Side-chain swaps in an antibody against a DUF3227 protein

The starting design is an antibody Fv that sits on a largely helical surface of a DUF3227 domain-containing protein from a Thermoproteota archaeon, mainly through its heavy-chain loops.

Target, possibly one domain of the protein: MREDIMQDPVARKFNANFFEDMLANAVVETLEEILGSVATGAIIRMIAELNQSSRESALRDPKALHLGLLGLFGKEGKIIERRILQKLRNNVEAQIDVDGDFLEEIEKIGISYFML

Starting design: VH: QVQLVESGGGVVRPGRSLRLSCAASGFTFNSYLMNWVRQAPGKGLEWVAYILNLWNITYYRDSVKGRFTISRDDSKNTLYLQMNSLRTEDTAVYYCARQTRLRDLSKKVGFAMDVWGLGTTVTVSS VL: DIVMTQSPLSLSVTPGEPASISCRSSQSLLSSNGNTYLDWYLQKPGHSPQLLIYLVSNRASGVPDRFSGSGSGTEYTLKISRVEAEDVGVYYCMQLDYKQYTFGQGTKLEIK

The predicted pose of the binder on its target:
Amino acid sequence: MREDIMQDPVARKFNANFFEDMLANAVVETLEEILGSVATGAIIRMIAELNQSSRESALRDPKALHLGLLGLFGKEGKIIERRILQKLRNNVEAQIDVDGDFLEEIEKIGISYFML
Amino acid sequence: QVQLVESGGGVVRPGRSLRLSCAASGFTFNSYLMNWVRQAPGKGLEWVAYILNLWNITYYRDSVKGRFTISRDDSKNTLYLQMNSLRTEDTAVYYCARQTRLRDLSKKVGFAMDVWGLGTTVTVSS
Amino acid sequence: DIVMTQSPLSLSVTPGEPASISCRSSQSLLSSNGNTYLDWYLQKPGHSPQLLIYLVSNRASGVPDRFSGSGSGTEYTLKISRVEAEDVGVYYCMQLDYKQYTFGQGTKLEIK
Repeated sequence: MREDIMQDPVARKFNANFFEDMLANAVVETLEEILGSVATGAIIRMIAELNQSSRESALRDPKALHLGLLGLFGKEGKIIERRILQKLRNNVEAQIDVDGDFLEEIEKIGISYFML
Repeated sequence: QVQLVESGGGVVRPGRSLRLSCAASGFTFNSYLMNWVRQAPGKGLEWVAYILNLWNITYYRDSVKGRFTISRDDSKNTLYLQMNSLRTEDTAVYYCARQTRLRDLSKKVGFAMDVWGLGTTVTVSS
Repeated sequence: DIVMTQSPLSLSVTPGEPASISCRSSQSLLSSNGNTYLDWYLQKPGHSPQLLIYLVSNRASGVPDRFSGSGSGTEYTLKISRVEAEDVGVYYCMQLDYKQYTFGQGTKLEIK
């Protein structure tokens, strides 16, 4: 009984995994642009350690990212979050305010997935 | 085949807690938005909360905010409702409902609760 | 909050006759994307609710074509062209806004 999903190719394309991958990619790209590849790997490990989770899980969890970036970078973590939101805005139909609250703006993407 | 089975209801005094569970089978649980809907004795349906299958996004009716927590464990195909600080007005049958995308011929997409459980009864009384 | 008001709250219908149930919203249900998120549910005696209509006028799978939905703005109607004994129960409209979902109070349909 999965007829509704199979009958809507657009809904299959934009499943939850698609949006989780989009977030993880935006995070990695942002950190690599700011810090380079070696430092990015280290930062992701530290965020995962702070969150007591795997690196894959941490990259796919907006709350883990928020707390990790603020914990590691303080106020400068918000600059990183702004850049992440900029990348996400380019890939979604939701109206994203890159200067807005990171978790609130990510929530808009999740809501747009629900409403698509 | 597609099935939702609620459990965890019971009789409790005001101020106590209960945890409801909804076991899902016959479909890919982590692909769906899930709801709790309740119905007080002799009354109509009342939406309680939903949880998206993405980023643990949740919404609650105002009267339960801060007291109830909806959650899901996709590895166990189970939806939960943690109910704290229960009040007599929370007395109801609690239904678990799957919400799915439904397409019409004009390609518009609706979001409807297409599968419902049988409900579990919560009674809050002195 | 969006308030959904149904009328009548109760009706008795002779088998084979039509029935009409109204649902009014306190504000327009037209979303910015052009969709109107208004659903209808039936709860038969002793049963869980079941979906009848989504997006104002679309019948869910397995719902007979004697059921039809219509409306726009703040006014919506569910019609049953020929009521059958199996149609007994309580009918609810529901609006979907991402912050909250709201049911109407319900309309009890009985057979005379």

Numbering runs sequentially along each chain. Heavy-chain CDR-H2 covers a hydrophobic patch around target Phe19, while CDR-H3 reaches target Asp4 and Asp8. Both chains meet the target helix bearing Ile111, Phe114 and Met115. All structures and binding effects here are computed predictions, not laboratory measurements. Each mutant is made from the best design so far, the incumbent, and compared with it.

1. Q: Heavy-chain Leu52 rests against target Gly110 and Phe114. What does L52D do? A: It is predicted to diminish binding sharply. No reliable pose emerges, but burying a charge against this nonpolar surface is probably costly.

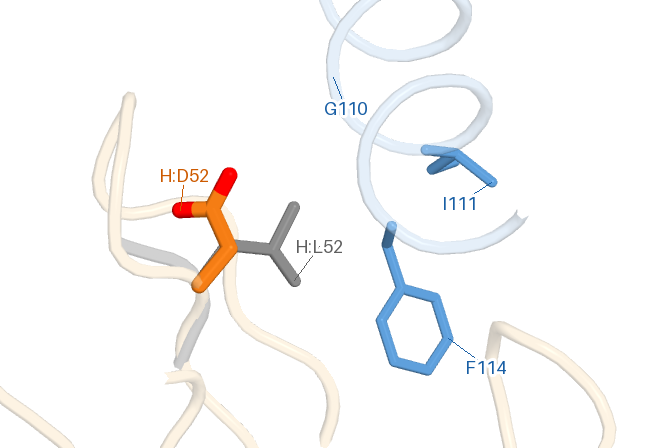
Heavy-chain L52D overlaid on the earlier pose, with the old side chain gray, the new one orange, and target Gly110, Ile111 and Phe114 blue. Throughout, dashed lines are the polar contacts of just the one model drawn; a bond that most other predictions lack is treated as absent in the text.

2. Q: Heavy-chain Tyr59 hydrogen-bonds to target Glu107 and lies against it and Ile111. How does Y59G fare? A: The mutant is expected to be a weaker binder. Its placement is uncertain, though glycine can supply neither the ring nor the hydroxyl behind those contacts.

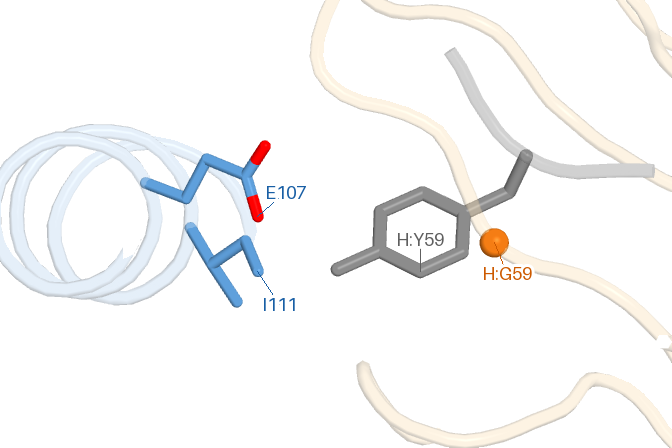
Heavy-chain Y59G beside target Glu107 and Ile111.

3. Q: Heavy-chain Ile57 touches target Glu107 and Gly110. What follows from I57L? A: This swap is predicted to diminish binding. There is no dependable pose to inspect; since the two side chains are the same size, shape may be what matters.

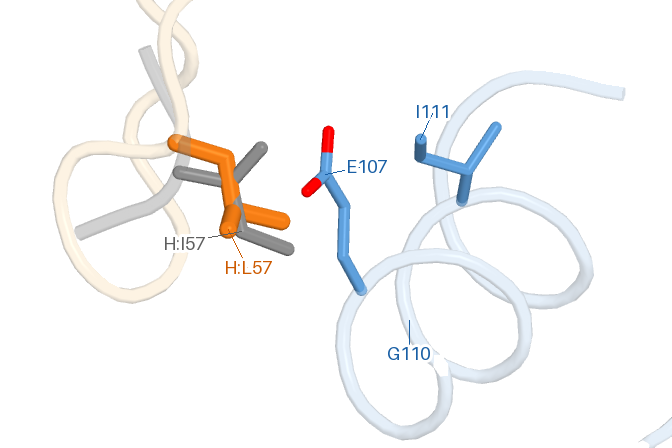
Heavy-chain I57L with target Glu107, Gly110 and Ile111.

4. Q: Heavy-chain Trp55 nestles among target Phe19, Leu23, Pro62, Ile106, Ile109 and Gly110. What about W55F? A: A weaker binder is expected. The new contacts are unresolved, but a single ring probably fills this broad hydrophobic site less fully than an indole.

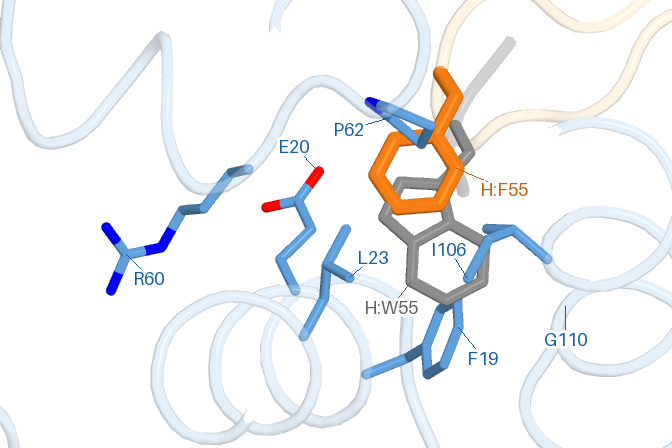
Heavy-chain W55F among target residues including Phe19, Leu23, Pro62 and Ile106.

5. Q: Heavy-chain Gln99 leans on target Phe114. What happens with Q99V? A: The swap is predicted to diminish binding, and the mutant cannot be placed with confidence. Valine may lack the reach or the polar tip needed at the base of CDR-H3.

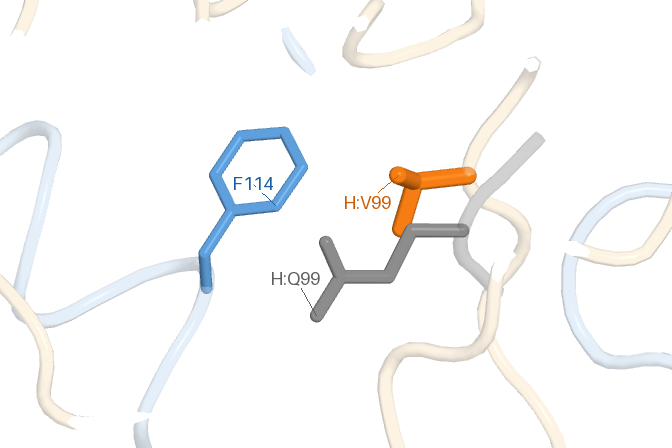
Heavy-chain Q99V next to target Phe114.

6. Q: Heavy-chain Asn53 hydrogen-bonds to target Tyr113. What does N53Q do? A: It is predicted to boost binding, and this mutant becomes the incumbent. Gln53 trades the hydrogen bond for packing against target Phe114. Heavy-chain Leu54 also reaches that ring, while heavy-chain Leu33 leaves it for target Met115, which heavy-chain Tyr50 now touches too. Heavy-chain Trp55 and Ile57 lose target Gly110. The longer side chain may allow a better fit around the end of the target helix.

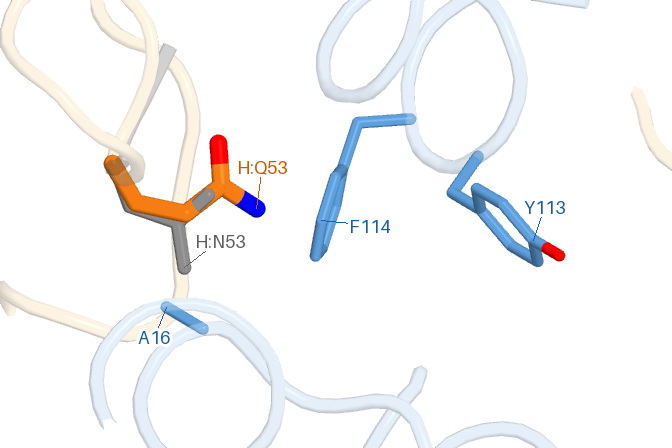
Heavy-chain N53Q with target Ala16, Tyr113 and Phe114.

7. Q: Light-chain Asp97, in CDR-L3, has no lasting contact with the target. How does D97G fare? A: The mutant is expected to be a much weaker binder, with no trustworthy pose. Contacts do not explain this; glycine might loosen the loop that positions neighboring light-chain Tyr98.

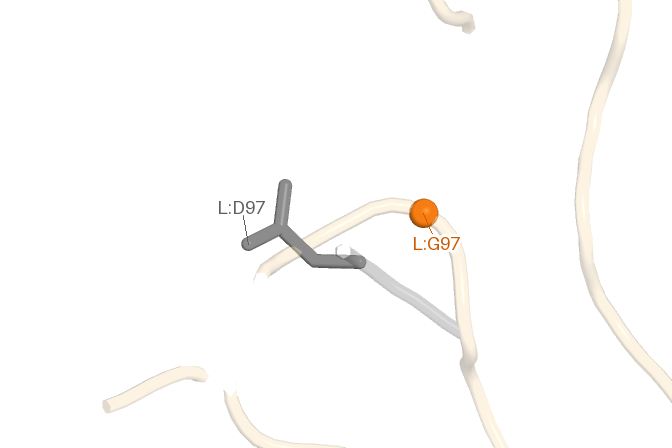
Light-chain D97G overlaid on the earlier pose, with no target residue near enough to draw.

8. Q: Light-chain Tyr98 lies against target Ile111 and Met115. What comes of Y98L? A: The swap is predicted to diminish binding. Leu98 keeps target Ile111 but exchanges Met115 for Leu116, and heavy-chain Tyr59 loses its packing against target Glu107. The flat ring may cover this stretch of helix better than a branched chain.

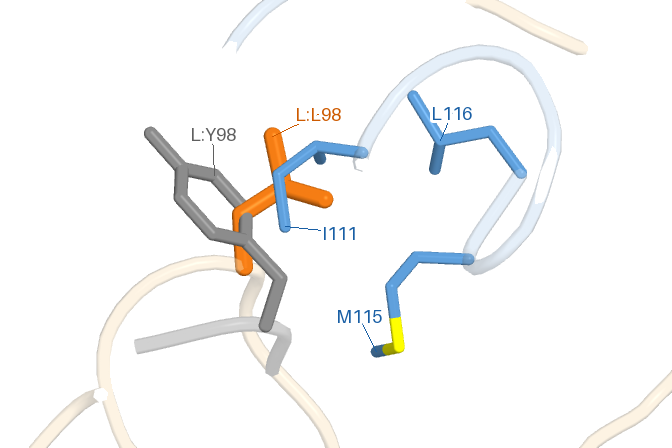
Light-chain Y98L beside target Ile111, Met115 and Leu116.

9. Q: In the incumbent, heavy-chain Trp55 touches target Phe19, Leu23, Pro62, Ile106 and Ile109. What about W55H? A: A far weaker binder is expected. No pose is convincing, but histidine is both smaller and more polar than tryptophan. Together with the phenylalanine mutant, this suggests the site needs a large hydrophobic surface.

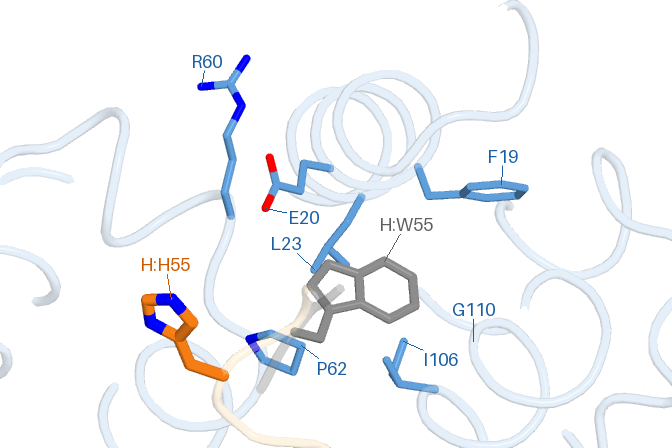
Heavy-chain W55H overlaid on the earlier pose, near target Phe19, Leu23, Pro62 and Ile106.

10. Q: Heavy-chain Phe111, in CDR-H3, presses on target Phe114 and Met115. What happens with F111V? A: The swap is predicted to boost binding greatly, and it joins N53Q in the incumbent. Val111 keeps only target Met115. Elsewhere, heavy-chain Leu54 gains target Glu20, and heavy-chain Arg101 hydrogen-bonds to the backbone of target Leu116. A smaller hydrophobic side chain may relieve crowding and let the loops settle closer.

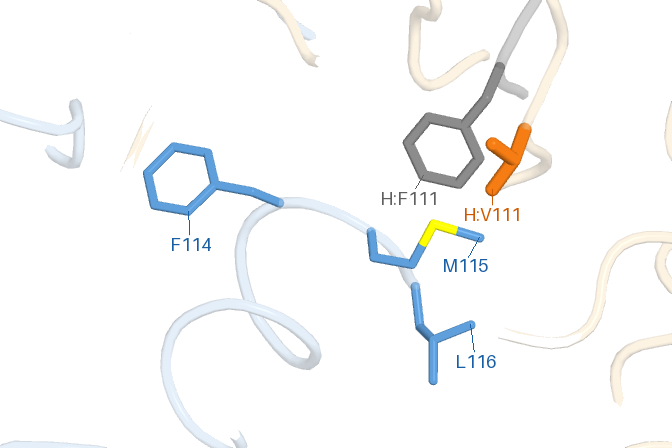
Heavy-chain F111V with target Phe114, Met115 and Leu116.

11. Q: Heavy-chain Thr100 hydrogen-bonds to target Asp4. What does T100S do? A: Predicted binding is essentially unchanged, so the incumbent stays. Ser100 only grazes that aspartate, suggesting that neither the hydrogen bond nor threonine's methyl group contributes much.

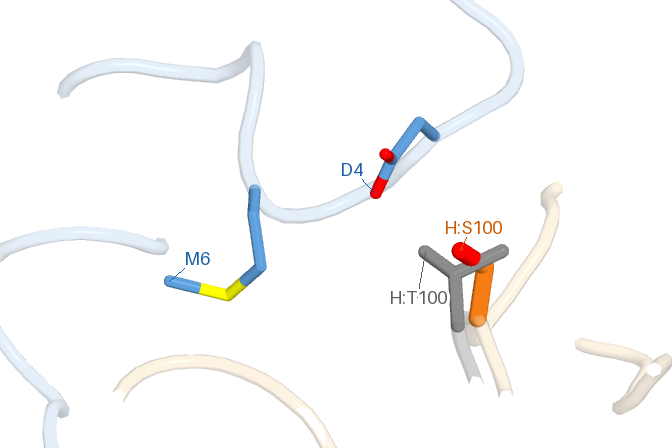
Heavy-chain T100S near target Asp4 and Met6.

12. Q: Heavy-chain Ile57 now touches just target Glu107. How does I57V fare? A: This mutant is expected to be a weaker binder. Val57 keeps the contact and heavy-chain Trp55 gains target Glu20, so the contacts offer no clear explanation. With leucine also disfavored, isoleucine's combination of length and branching may matter.

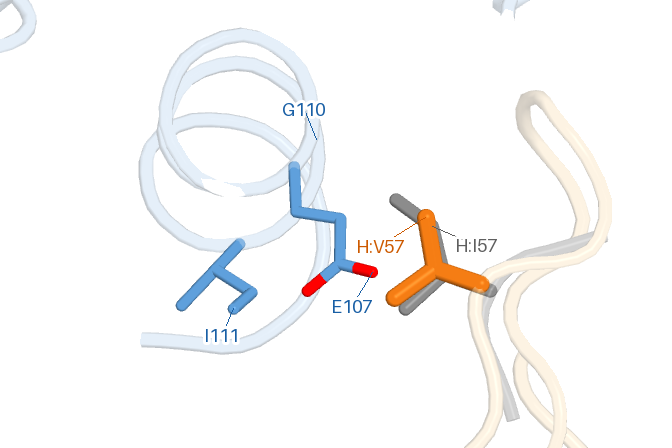
Heavy-chain I57V beside target Glu107, Gly110 and Ile111.

13. Q: Light-chain Ser61 hydrogen-bonds through its backbone to target Glu3. What follows from S61L? A: Binding is expected to stay about level, and the swap is not kept. Leu61 instead touches target Arg2, as does heavy-chain Leu102, and heavy-chain Asp114 no longer sits near the like charge of target Asp4. These gains may simply offset the lost bond.

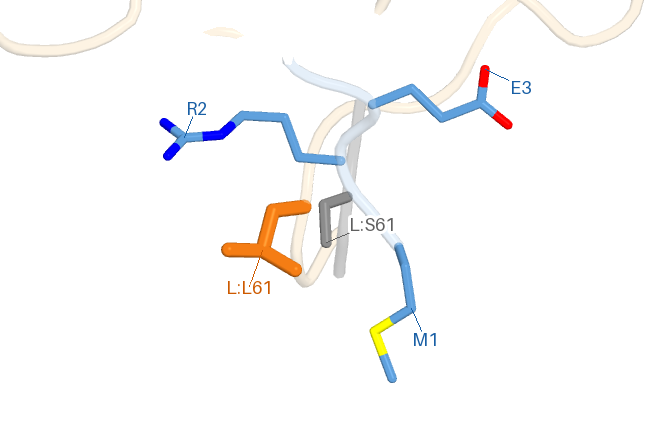
Light-chain S61L with target Met1, Arg2 and Glu3.

14. Q: Heavy-chain Leu102 rests on target Glu3 and Asp4. What comes of L102W? A: Little change in binding is predicted, and the incumbent remains. Trp102 touches only target Asp4. Heavy-chain Thr100 and Arg103 lose their hydrogen bonds to target Asp4 and Glu3 respectively, and heavy-chain Leu54 leaves target Glu20. The larger ring may compensate, or these contacts may count for little.

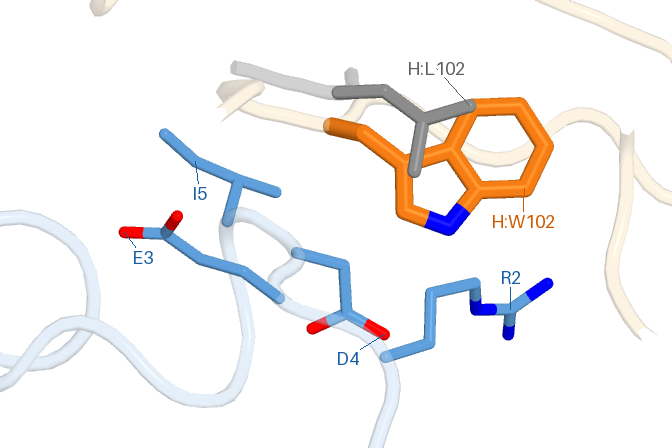
Heavy-chain L102W alongside target Arg2, Glu3, Asp4 and Ile5.

15. Q: Heavy-chain Tyr50 lies against target Met115. What does Y50A do? A: It is predicted to diminish binding severely. Ala50 makes no stable contact, and the antibody shifts. Heavy-chain Leu52 moves from target Gly110 to Met115, while heavy-chain Ser31 and Gln53 hydrogen-bond to target Asn15 and the Phe14 backbone respectively. Heavy-chain Tyr32 loses target Met6, and heavy-chain Trp55 loses target Ile109. The Tyr50 ring probably braces the pose in a way the new bonds cannot replace.

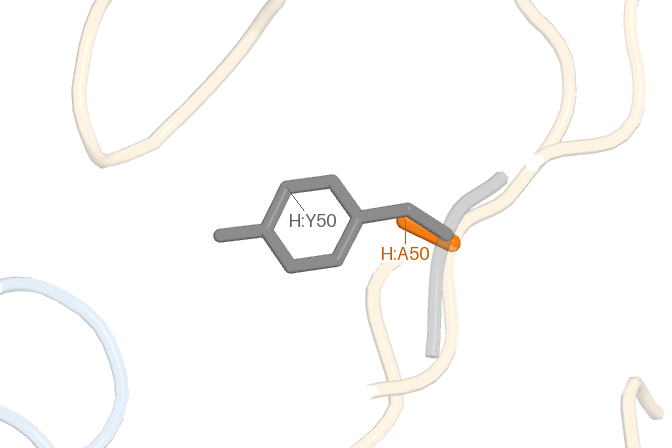
Heavy-chain Y50A with the old binder overlaid on the new pose and no target residue near enough to draw.

The best design overall is heavy-chain N53Q/F111V. It is expected to be a much stronger binder than the starting design, though its interface is predicted with only moderate confidence.

Final design: VH: QVQLVESGGGVVRPGRSLRLSCAASGFTFNSYLMNWVRQAPGKGLEWVAYILQLWNITYYRDSVKGRFTISRDDSKNTLYLQMNSLRTEDTAVYYCARQTRLRDLSKKVGVAMDVWGLGTTVTVSS VL: DIVMTQSPLSLSVTPGEPASISCRSSQSLLSSNGNTYLDWYLQKPGHSPQLLIYLVSNRASGVPDRFSGSGSGTEYTLKISRVEAEDVGVYYCMQLDYKQYTFGQGTKLEIK

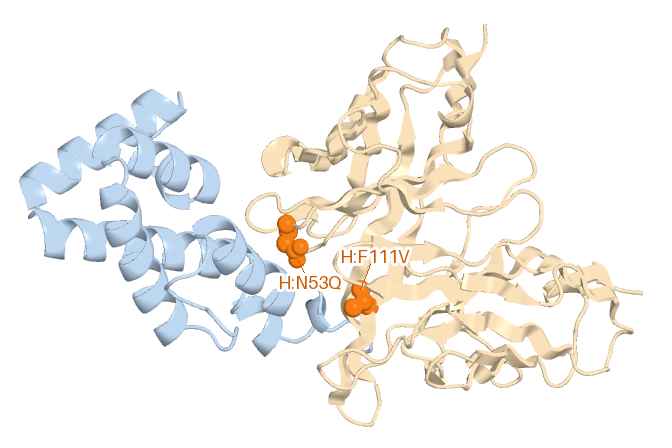
The final complex, with the target pale blue, the binder pale orange and the side chains that differ from the start as orange spheres.

Against this target, the predictions favor a hydrophobic heavy-chain CDR-H2: a large indole at Trp55 for the patch around target Phe19, nonpolar Leu52 and Ile57 along the helix, and the rings of Tyr50 and Tyr59 against target Met115 and Glu107. Around target Phe114 and Met115, fit seems to matter more than bulk, with glutamine preferred at heavy-chain positions 53 and 99 and compact valine at 111. In the light chain, they favor keeping aromatic Tyr98 and its neighbor Asp97.

Positions facing the target's N-terminal segment tolerate the swaps tried, without predicted gain. The changes most strongly disfavored are aspartate at heavy-chain 52, a small polar ring at heavy-chain 55, loss of the ring at heavy-chain 50 and glycine at light-chain 97.